# Designing a minibinder against a helical face of a PhoU domain

A site built from helices poses a mixed chemical problem. Leucine, isoleucine and valine side chains lie beside acids and bases, so a binder has to cover nonpolar surface without stranding charges away from water. The target here is a PhoU domain-containing protein from the PVC group, possibly one domain of it, and the binder has 63 residues. All structures and effects are computed predictions, and none has been confirmed by experiment.

Target sequence: MVSGQVPHEVTTKAHMQMRIADEYESLSDYIANVLKGIKKLKENKMKIEGPAQDKLLALHDRVSSYISKVDESMRAENPDHLVWAITEGAAIGQLMKDSRREHLERLQKEEVSPLFSLAYTDMLNFYRRMKDHALNIAEVVAGEK

Starting binder: MSEEERPDRLYRAVVRLVVELAKEVGNPELVARLFDIVFSKLDLDEEEIYAEFQRAVEEARRR

Computed backbone of the complex, before any changes:
């Protein structure tokens, strides 16, 4: 074992772990923001139902699976995981954009209230931010940053 | 109408995400940090969420 190499590798690994912890902290902030949004709508007697519920649940499930797979990449140093992370991350981004566009069409037809629309589009963005932070974790694990 | 008494599907899905994240991370210090951010910063007093989170922490420590 080369002593100079061991201190350097330990320092690099500790830096990576600190970066990953920061990303998980940011990710949990956006989880909290979704909870706060749900609570705010309930306090205003607004329900998340119909197409909005379907889209938010679909986005939630996809982001949740994405986070789970990123955790697997932390245990396996497989470069194919980063390619998947970038590709799936883009697909999640597109799902968010499609969901926002469909919602704006409903708002334009006055099928939903402007107050609900603000909370809904905020929650869509919070899920995208969760995905962004999970992608950052995958990039750190792969050495891409 | 009894929908006001039904659990919010998105709310419960988010609670599941918190629980699964705690299991997936598998690092007790990271789990404690996630707990502090979510429950301390938000001042959430949801007994069900707290109990599910603590169970996930115990499972993570056992593997």
């Amino acid at each position: 074992m080369v002593s100079g190499q061991v201190p350097h590798e330990v320092t690099t690994k500790a830096h990576m772990q600190m970066r990953i912890a920061d990303e998980y902290e940011s990710l949990s902030d956006y989880i909290a923001n979704v909870l706060k949004g749900i609570k705010k709508l309930k306090e205003n007697k607004m329900k998340i139902e119909g197409p909005a519920q379907d889209k938010l649940l679909a986005l939630h499930d996809r982001v949740s699976s994405y986070i789970s797979k990123v955790d697997e990449s932390m245990r396996a140093e497989n470069p194919d995981h980063l390619v998947w992370a970038i590709t799936e991350g883009a697909a999640i981004g597109q799902l968010m954009k499609d969901s926002r566009r469909e919602h704006l069409e409903r708002l334009q037809k006055e099928e939903v209230s402007p107050l609900f629309s603000l909370a809904y589009t905020d929650m869509l963005n919070f899920y995208r931010r969760m995905k962004d932070h999970a992608l950052n974790i995958a990039e750190v694990v792969a050495g891409e940053k | 109408m009894s929908e006001e008494e039904r659990p919010d599907r998105l709310y419960r899905a988010v609670v599941r995400l918190v629980v699964e994240l705690a299991k997936e991370v598998g690092n007790p210090e990271l789990v404690a940090r996630l707990f502090d951010i979510v429950f301390s910063k938000l001042d959430l007093d949801e007994e069900e969420i707290y109990a599910e989170f603590q169970r996930a922490v115990e499972e993570a420590r056992r593997r």

Each trial makes one or two swaps in the parent sequence, the best binder up to that point. The starting binder has no reliably predicted placement on the target.

## The faces of binder helices 1 and 2

Trial 1 combines A13R and L34M, and is predicted to stabilize the complex. The binder now takes a defined position. Its Arg13, in helix 1, lies against target Leu57 and His60 and forms a salt bridge with Asp61, while its Met34, in helix 2, rests on target Ser28. Arginine offers reach and charge that alanine lacks, though either swap could be responsible. Both enter the parent sequence.

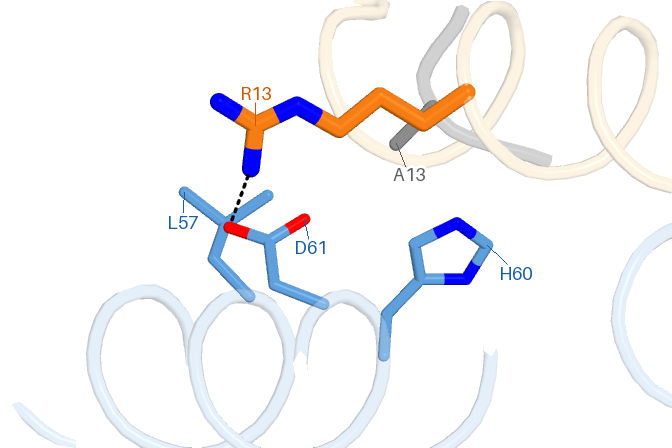
A13R beside target Leu57, His60 and Asp61, with the old side chain gray, the new one orange and target residues blue. Here and below, any dashes link polar atoms that lie close in one sampled model; only those that persist from model to model count as bonds in the text.

In trial 2, R33A with D43T is predicted to be deleterious, and both are dropped. Binder Arg33 has a salt bridge to target Glu25 in the parent, whereas loop residue Asp43 only grazes target Lys39. The variant cannot be placed reliably, and losing the charge pair is the likelier cause.

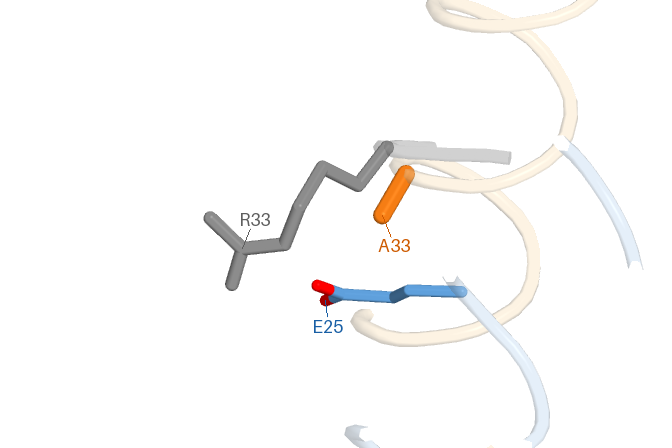
R33A next to target Glu25.

Trial 3, V14Q with R33Y, is predicted to be strongly deleterious and is discarded. Binder Val14 normally nestles against target Val34, Leu35 and His60. Glutamine brings a polar amide to that largely nonpolar spot, and tyrosine cannot replace the charge facing target Glu25. Either could explain why no dependable binding mode remains.

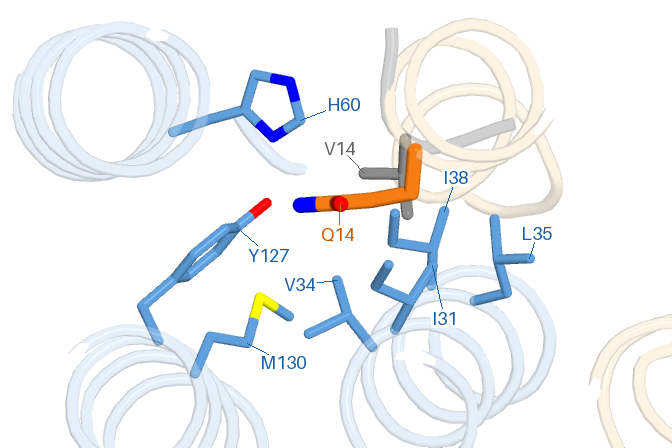
V14Q overlaid on the parent's pose, among target Val34, Leu35, Ile38 and His60.

V14N and K41T, in trial 4, are predicted to destabilize the complex, so the parent sequence stands. Asparagine again makes binder position 14 polar. Threonine removes a lysine that pairs with target Asp29, touches Ala32 and hydrogen-bonds to Asn33. Placement becomes uncertain, and the two effects cannot be separated.

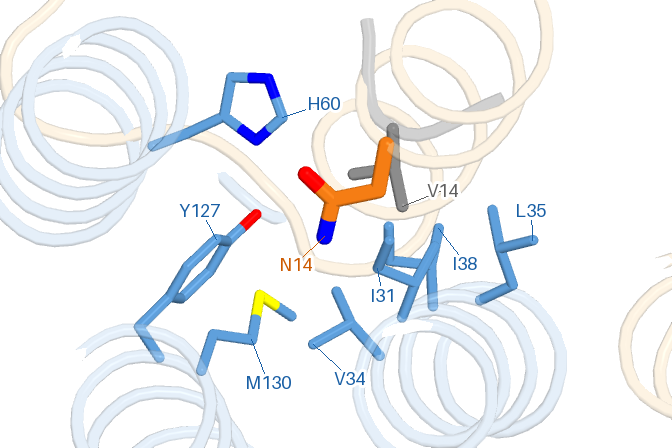
V14N overlaid on the parent's pose, near target Val34, Leu35 and His60.

Trial 5 pairs L10I with L30P, a combination predicted to be strongly deleterious and not kept. Binder Leu10 fits among target Ile38, Leu56, Leu57 and His60, and binder Leu30 covers target Ala21, Tyr24 and Glu25. The variant has no trustworthy placement. Isoleucine branches closer to the backbone and may fit poorly, while proline may distort helix 2.

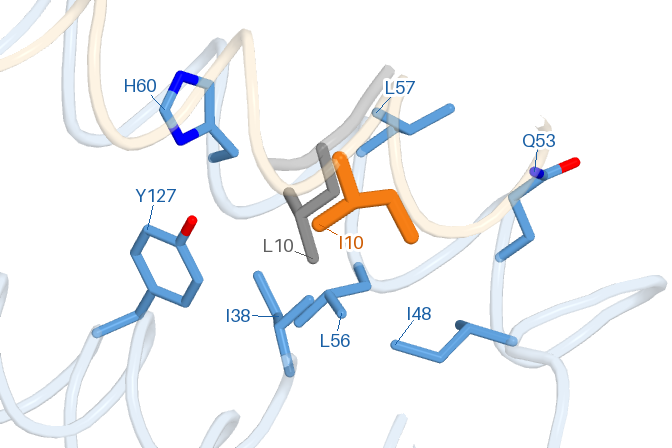
L10I among target Ile38, Leu56, Leu57 and His60.

For trial 6, R13K and E24D are predicted to be neutral, and the parent sequence is unchanged. Binder Lys13 keeps arginine's contacts, including the bridge to target Asp61, and adds a backbone hydrogen bond with His60, suggesting that either long cation can serve. Binder Asp24 loses glutamate's packing on target Asp71 and its bridge to Arg75, yet stays close to Asp71's negative charge.

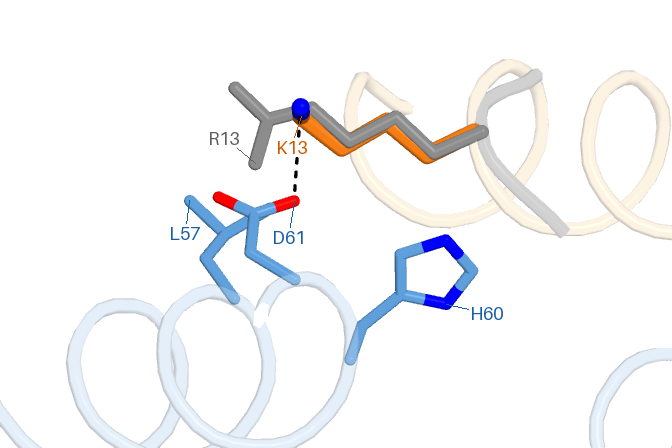
R13K beside target Leu57, His60 and Asp61.

## Around target Leu35 and Ile38

Trial 7 introduces Y11M and L42V, which are predicted to be beneficial and join the parent sequence. Binder Tyr11 touches target Leu35 and Ile38, but methionine retains only Ile38. At the end of binder helix 2, Val42 keeps target Leu35, adds Ala32 and gives up leucine's backbone hydrogen bond with Lys39. Binder Glu48 also gains a salt bridge to target Lys42. The smaller side chains may let the binder seat better.

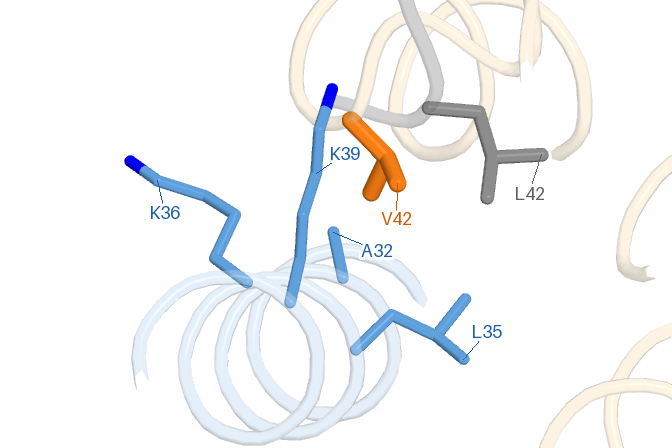
L42V near target Ala32, Leu35, Lys36 and Lys39.

A large destabilization is predicted for P7H with V25S in trial 8, and neither is retained. Binder Pro7 sits in a loop without lasting target contact, while binder Val25 leans on target Tyr24. The variant's position is unresolved. Serine offers the aromatic ring less nonpolar surface, but the proline swap could matter too.

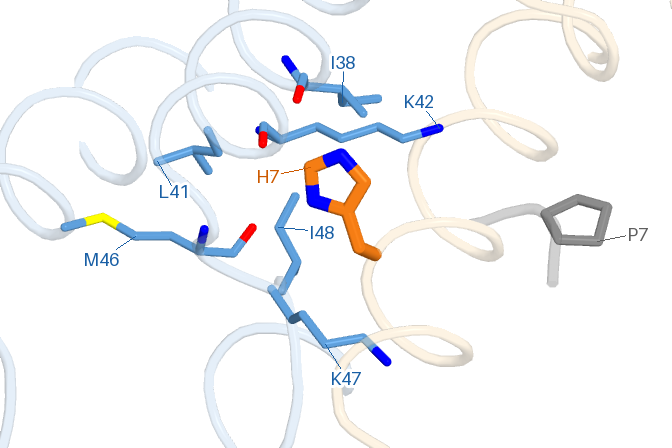
P7H overlaid on the parent's pose, near target Ile38, Lys42 and Ile48.

Trial 9 makes V14W and M34S, is predicted to be strongly deleterious, and leaves the parent sequence in place. No reliable arrangement emerges. Tryptophan may be too large for the space binder Val14 fills against target Leu35 and His60, and serine removes most of the side chain that meets target Ser28.

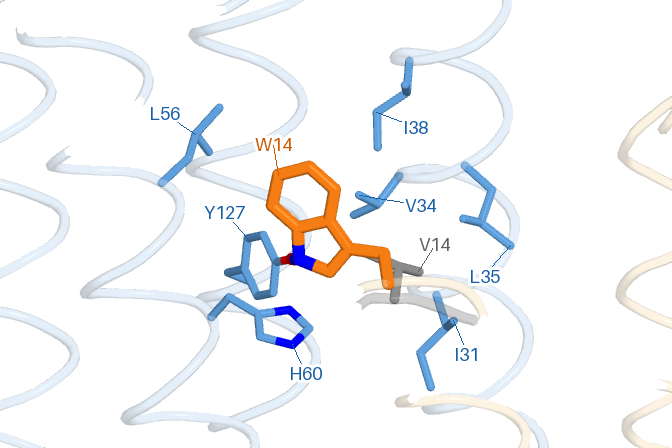
V14W among target Val34, Leu35, Ile38 and His60.

Trial 10 tests P7H alone, which is predicted to destabilize the complex greatly and is rejected. Histidine reaches target Ile48, where proline has no steady contact, but the bridge from binder Glu48 to target Lys42 disappears. Proline may be holding the backbone in shape just ahead of helix 1. This swap could account for trial 8 by itself, so the effect of V25S stays unknown.

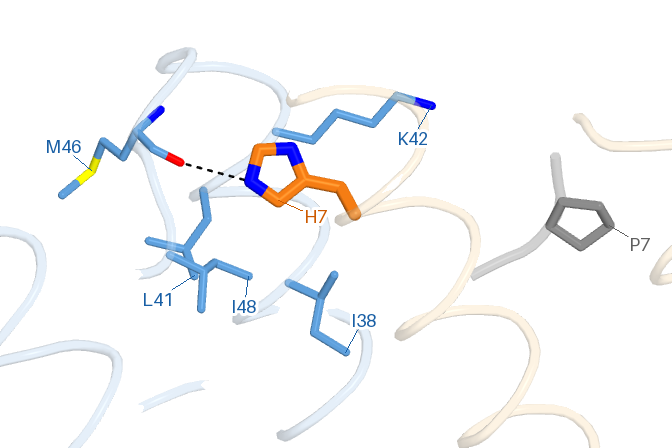
P7H near target Ile38, Lys42 and Ile48, with the old binder overlaid on the new pose.

V42W, the only swap in trial 11, is predicted to be strongly deleterious and is set aside. Binder Val42 sits against target Ala32 and Leu35, and with tryptophan the binder has no clear placement. Since leucine and valine both fit here, the bulk of the indole ring is the probable obstacle.

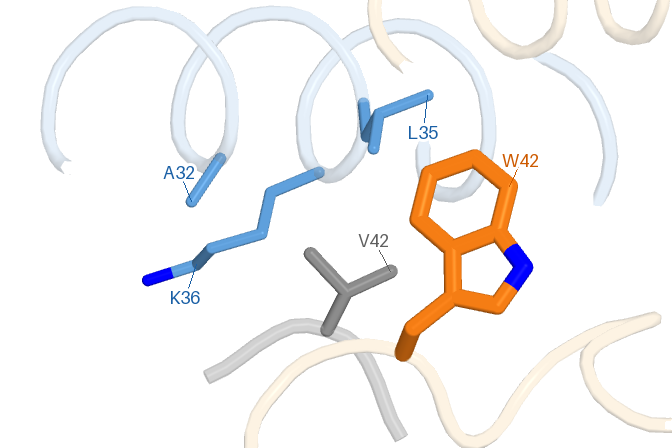
V42W overlaid on the parent's pose, beside target Ala32, Leu35 and Lys36.

## The two ends of binder helix 1

In trial 12, E24P with L30T is predicted to be neutral and is not adopted. Binder Pro24 still touches target Asp71 without the charge clash, and a backbone hydrogen bond replaces the salt bridge to Arg75. Binder Thr30 keeps only target Ala21 from leucine's contacts, while binder Met34 picks up target Tyr24. Gains and losses may cancel.

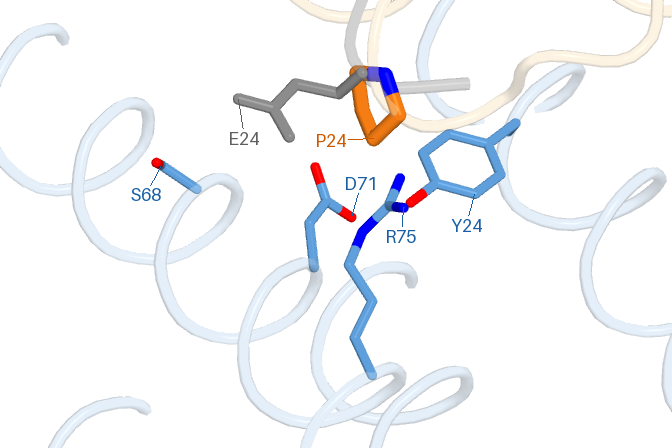
E24P near target Tyr24, Ser68, Asp71 and Arg75.

Trial 13 combines L10N and R13K, with a strongly deleterious predicted effect, so neither is kept. The modelled placement becomes unreliable. Lysine at binder position 13 preserves the bridge to target Asp61 in trial 6, which points to asparagine as the problem. It puts a short polar group where leucine meets target Ile38, Leu56, Leu57 and His60.

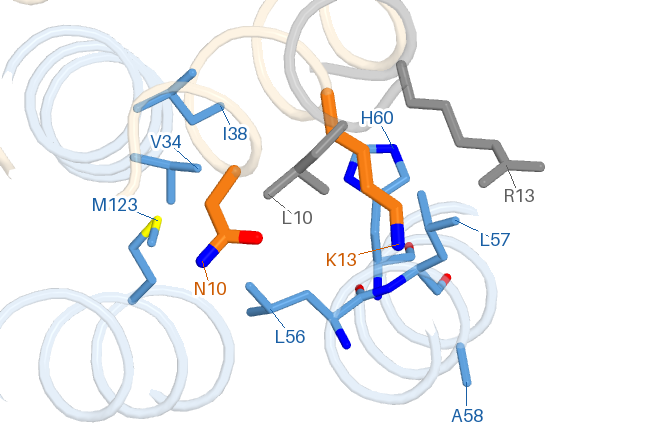
L10N and R13K overlaid on the parent's pose, near target Ile38, Leu56, Leu57 and His60.

Trial 14, E24Q alone, is predicted to stabilize the complex and becomes the parent sequence. Binder Gln24 keeps the packing on target Asp71 and trades the Arg75 salt bridge for a backbone hydrogen bond. Target Tyr24 gains binder Met34 as a partner and loses Leu21 and Leu30. Relief of repulsion from Asp71 plausibly outweighs the lost bridge. Aspartate retains that repulsion, while proline's relief may be offset by backbone strain or the accompanying L30T.

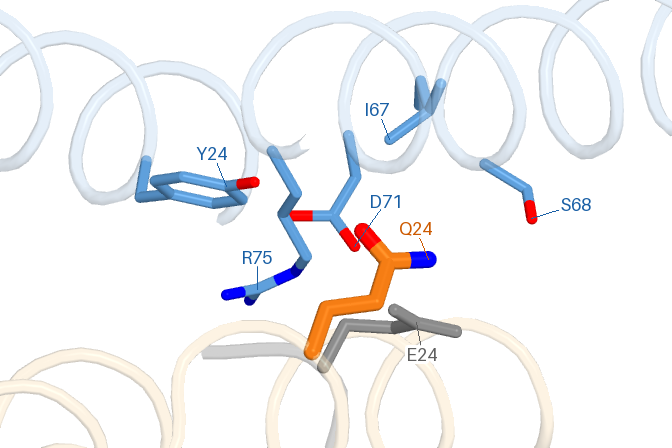
E24Q beside target Tyr24, Asp71 and Arg75.

D8S and R9N, in trial 15, are predicted to be neutral and are not carried forward. Binder Ser8 only brushes target Ile38, which aspartate packs against. Binder Asn9 settles on target Leu57, whereas arginine merely skims it and Gln53. Binder Gln24 also gains a hydrogen bond to target Tyr24, but these shifts bring no net advantage.

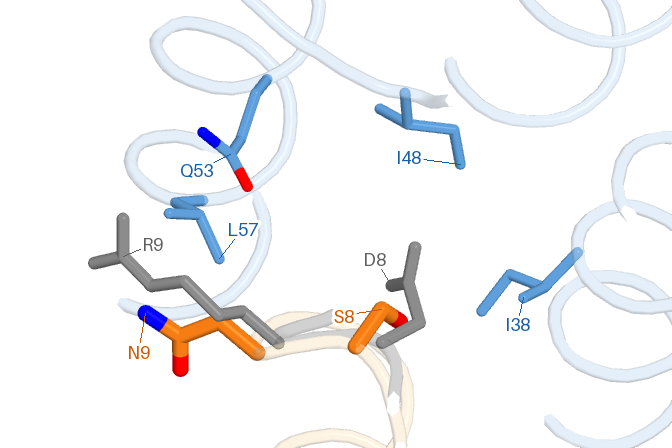
R9N and D8S near target Ile38, Ile48, Gln53 and Leu57.

## The binder loops and the surface near target Ser28

Trial 16 brings R6N and D43G, predicted to be beneficial, and both pass into the parent sequence. Binder position 6 has no persistent target contact before or after, and glycine gives up Asp43's faint touch on target Lys39. Binder Val42 gains a backbone hydrogen bond with that lysine, while binder Met34 leaves target Tyr24. Glycine may let the loop relax, but the contacts do not clearly explain the gain.

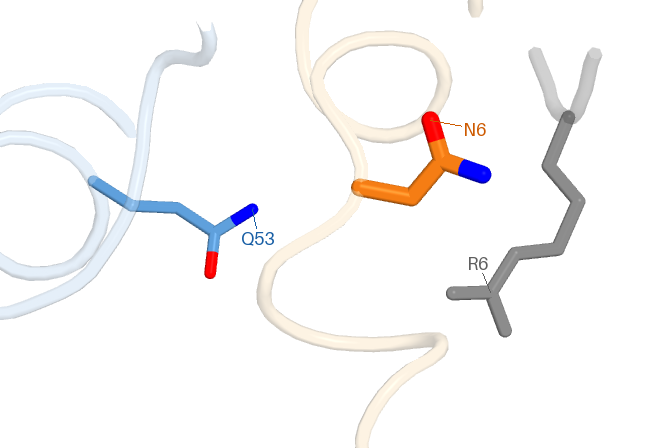
R6N near target Gln53, with the old binder overlaid on the new pose.

In trial 17, A22M with M34I is predicted to stabilize the complex, and both are kept. Binder position 22 stays clear of the target, and Ile34 rests on target Ser28 as methionine does. Binder Leu17 gains target Ile67 and binder Leu21 regains Tyr24, while binder Val18 and Val38 lose target Ile31 and Ser28, respectively. The swaps may act indirectly by adjusting how the binder helices sit.

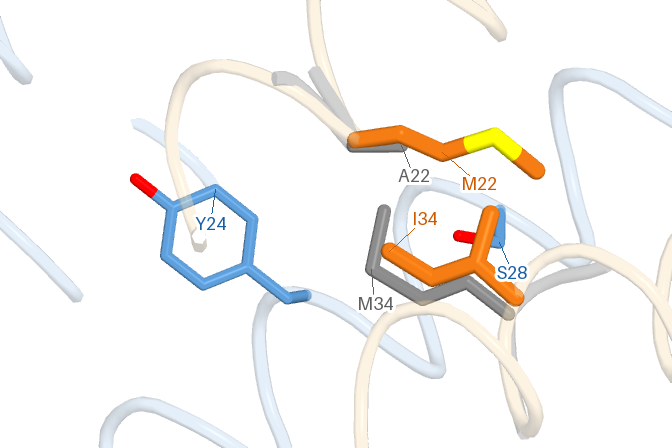
M34I and A22M near target Tyr24 and Ser28.

## What the target asks of a binder

The best design is the product of trial 17, with a confidently modelled interface and a far better prediction than the start. Its net swaps are R6N, Y11M, A13R, A22M, E24Q, L34I, L42V and D43G.

Final binder: MSEEENPDRLMRRVVRLVVELMKQVGNPELVARIFDIVFSKVGLDEEEIYAEFQRAVEEARRR

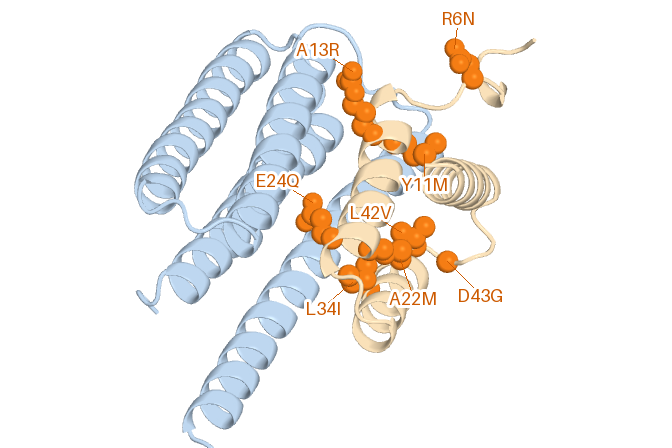
The whole final complex, with the target pale blue, the binder pale orange and side chains that differ from the start as orange spheres.

The predictions favor moderately sized nonpolar side chains along two binder helices. On helix 1, Leu10, Met11, Val14 and Leu17 cover the target surface around Leu35, Ile38, Leu57 and His60, with Leu21 and Val25 on target Tyr24. On helix 2, Leu30, Ile34, Ile37, Val38 and Val42 follow the target helix from Ala21 to Leu35.

Around this core, the models favor complementary charges. Binder Arg13, Arg33 and Lys41 meet target Asp61, Glu25 and Asp29, respectively, and binder Glu46 and Glu48 meet target Lys39 and Lys42. At binder position 24, where target Asp71 and Arg75 lie close together, neutral glutamine is preferred to glutamate.

The clearest swaps to avoid are tryptophan at binder position 42 and histidine in place of Pro7, each predicted to be strongly deleterious alone. The predictions also disfavor polar residues at binder positions 10 and 14, bulk at 14, and removal of the cations at 33 and 41, although that evidence comes only from paired swaps.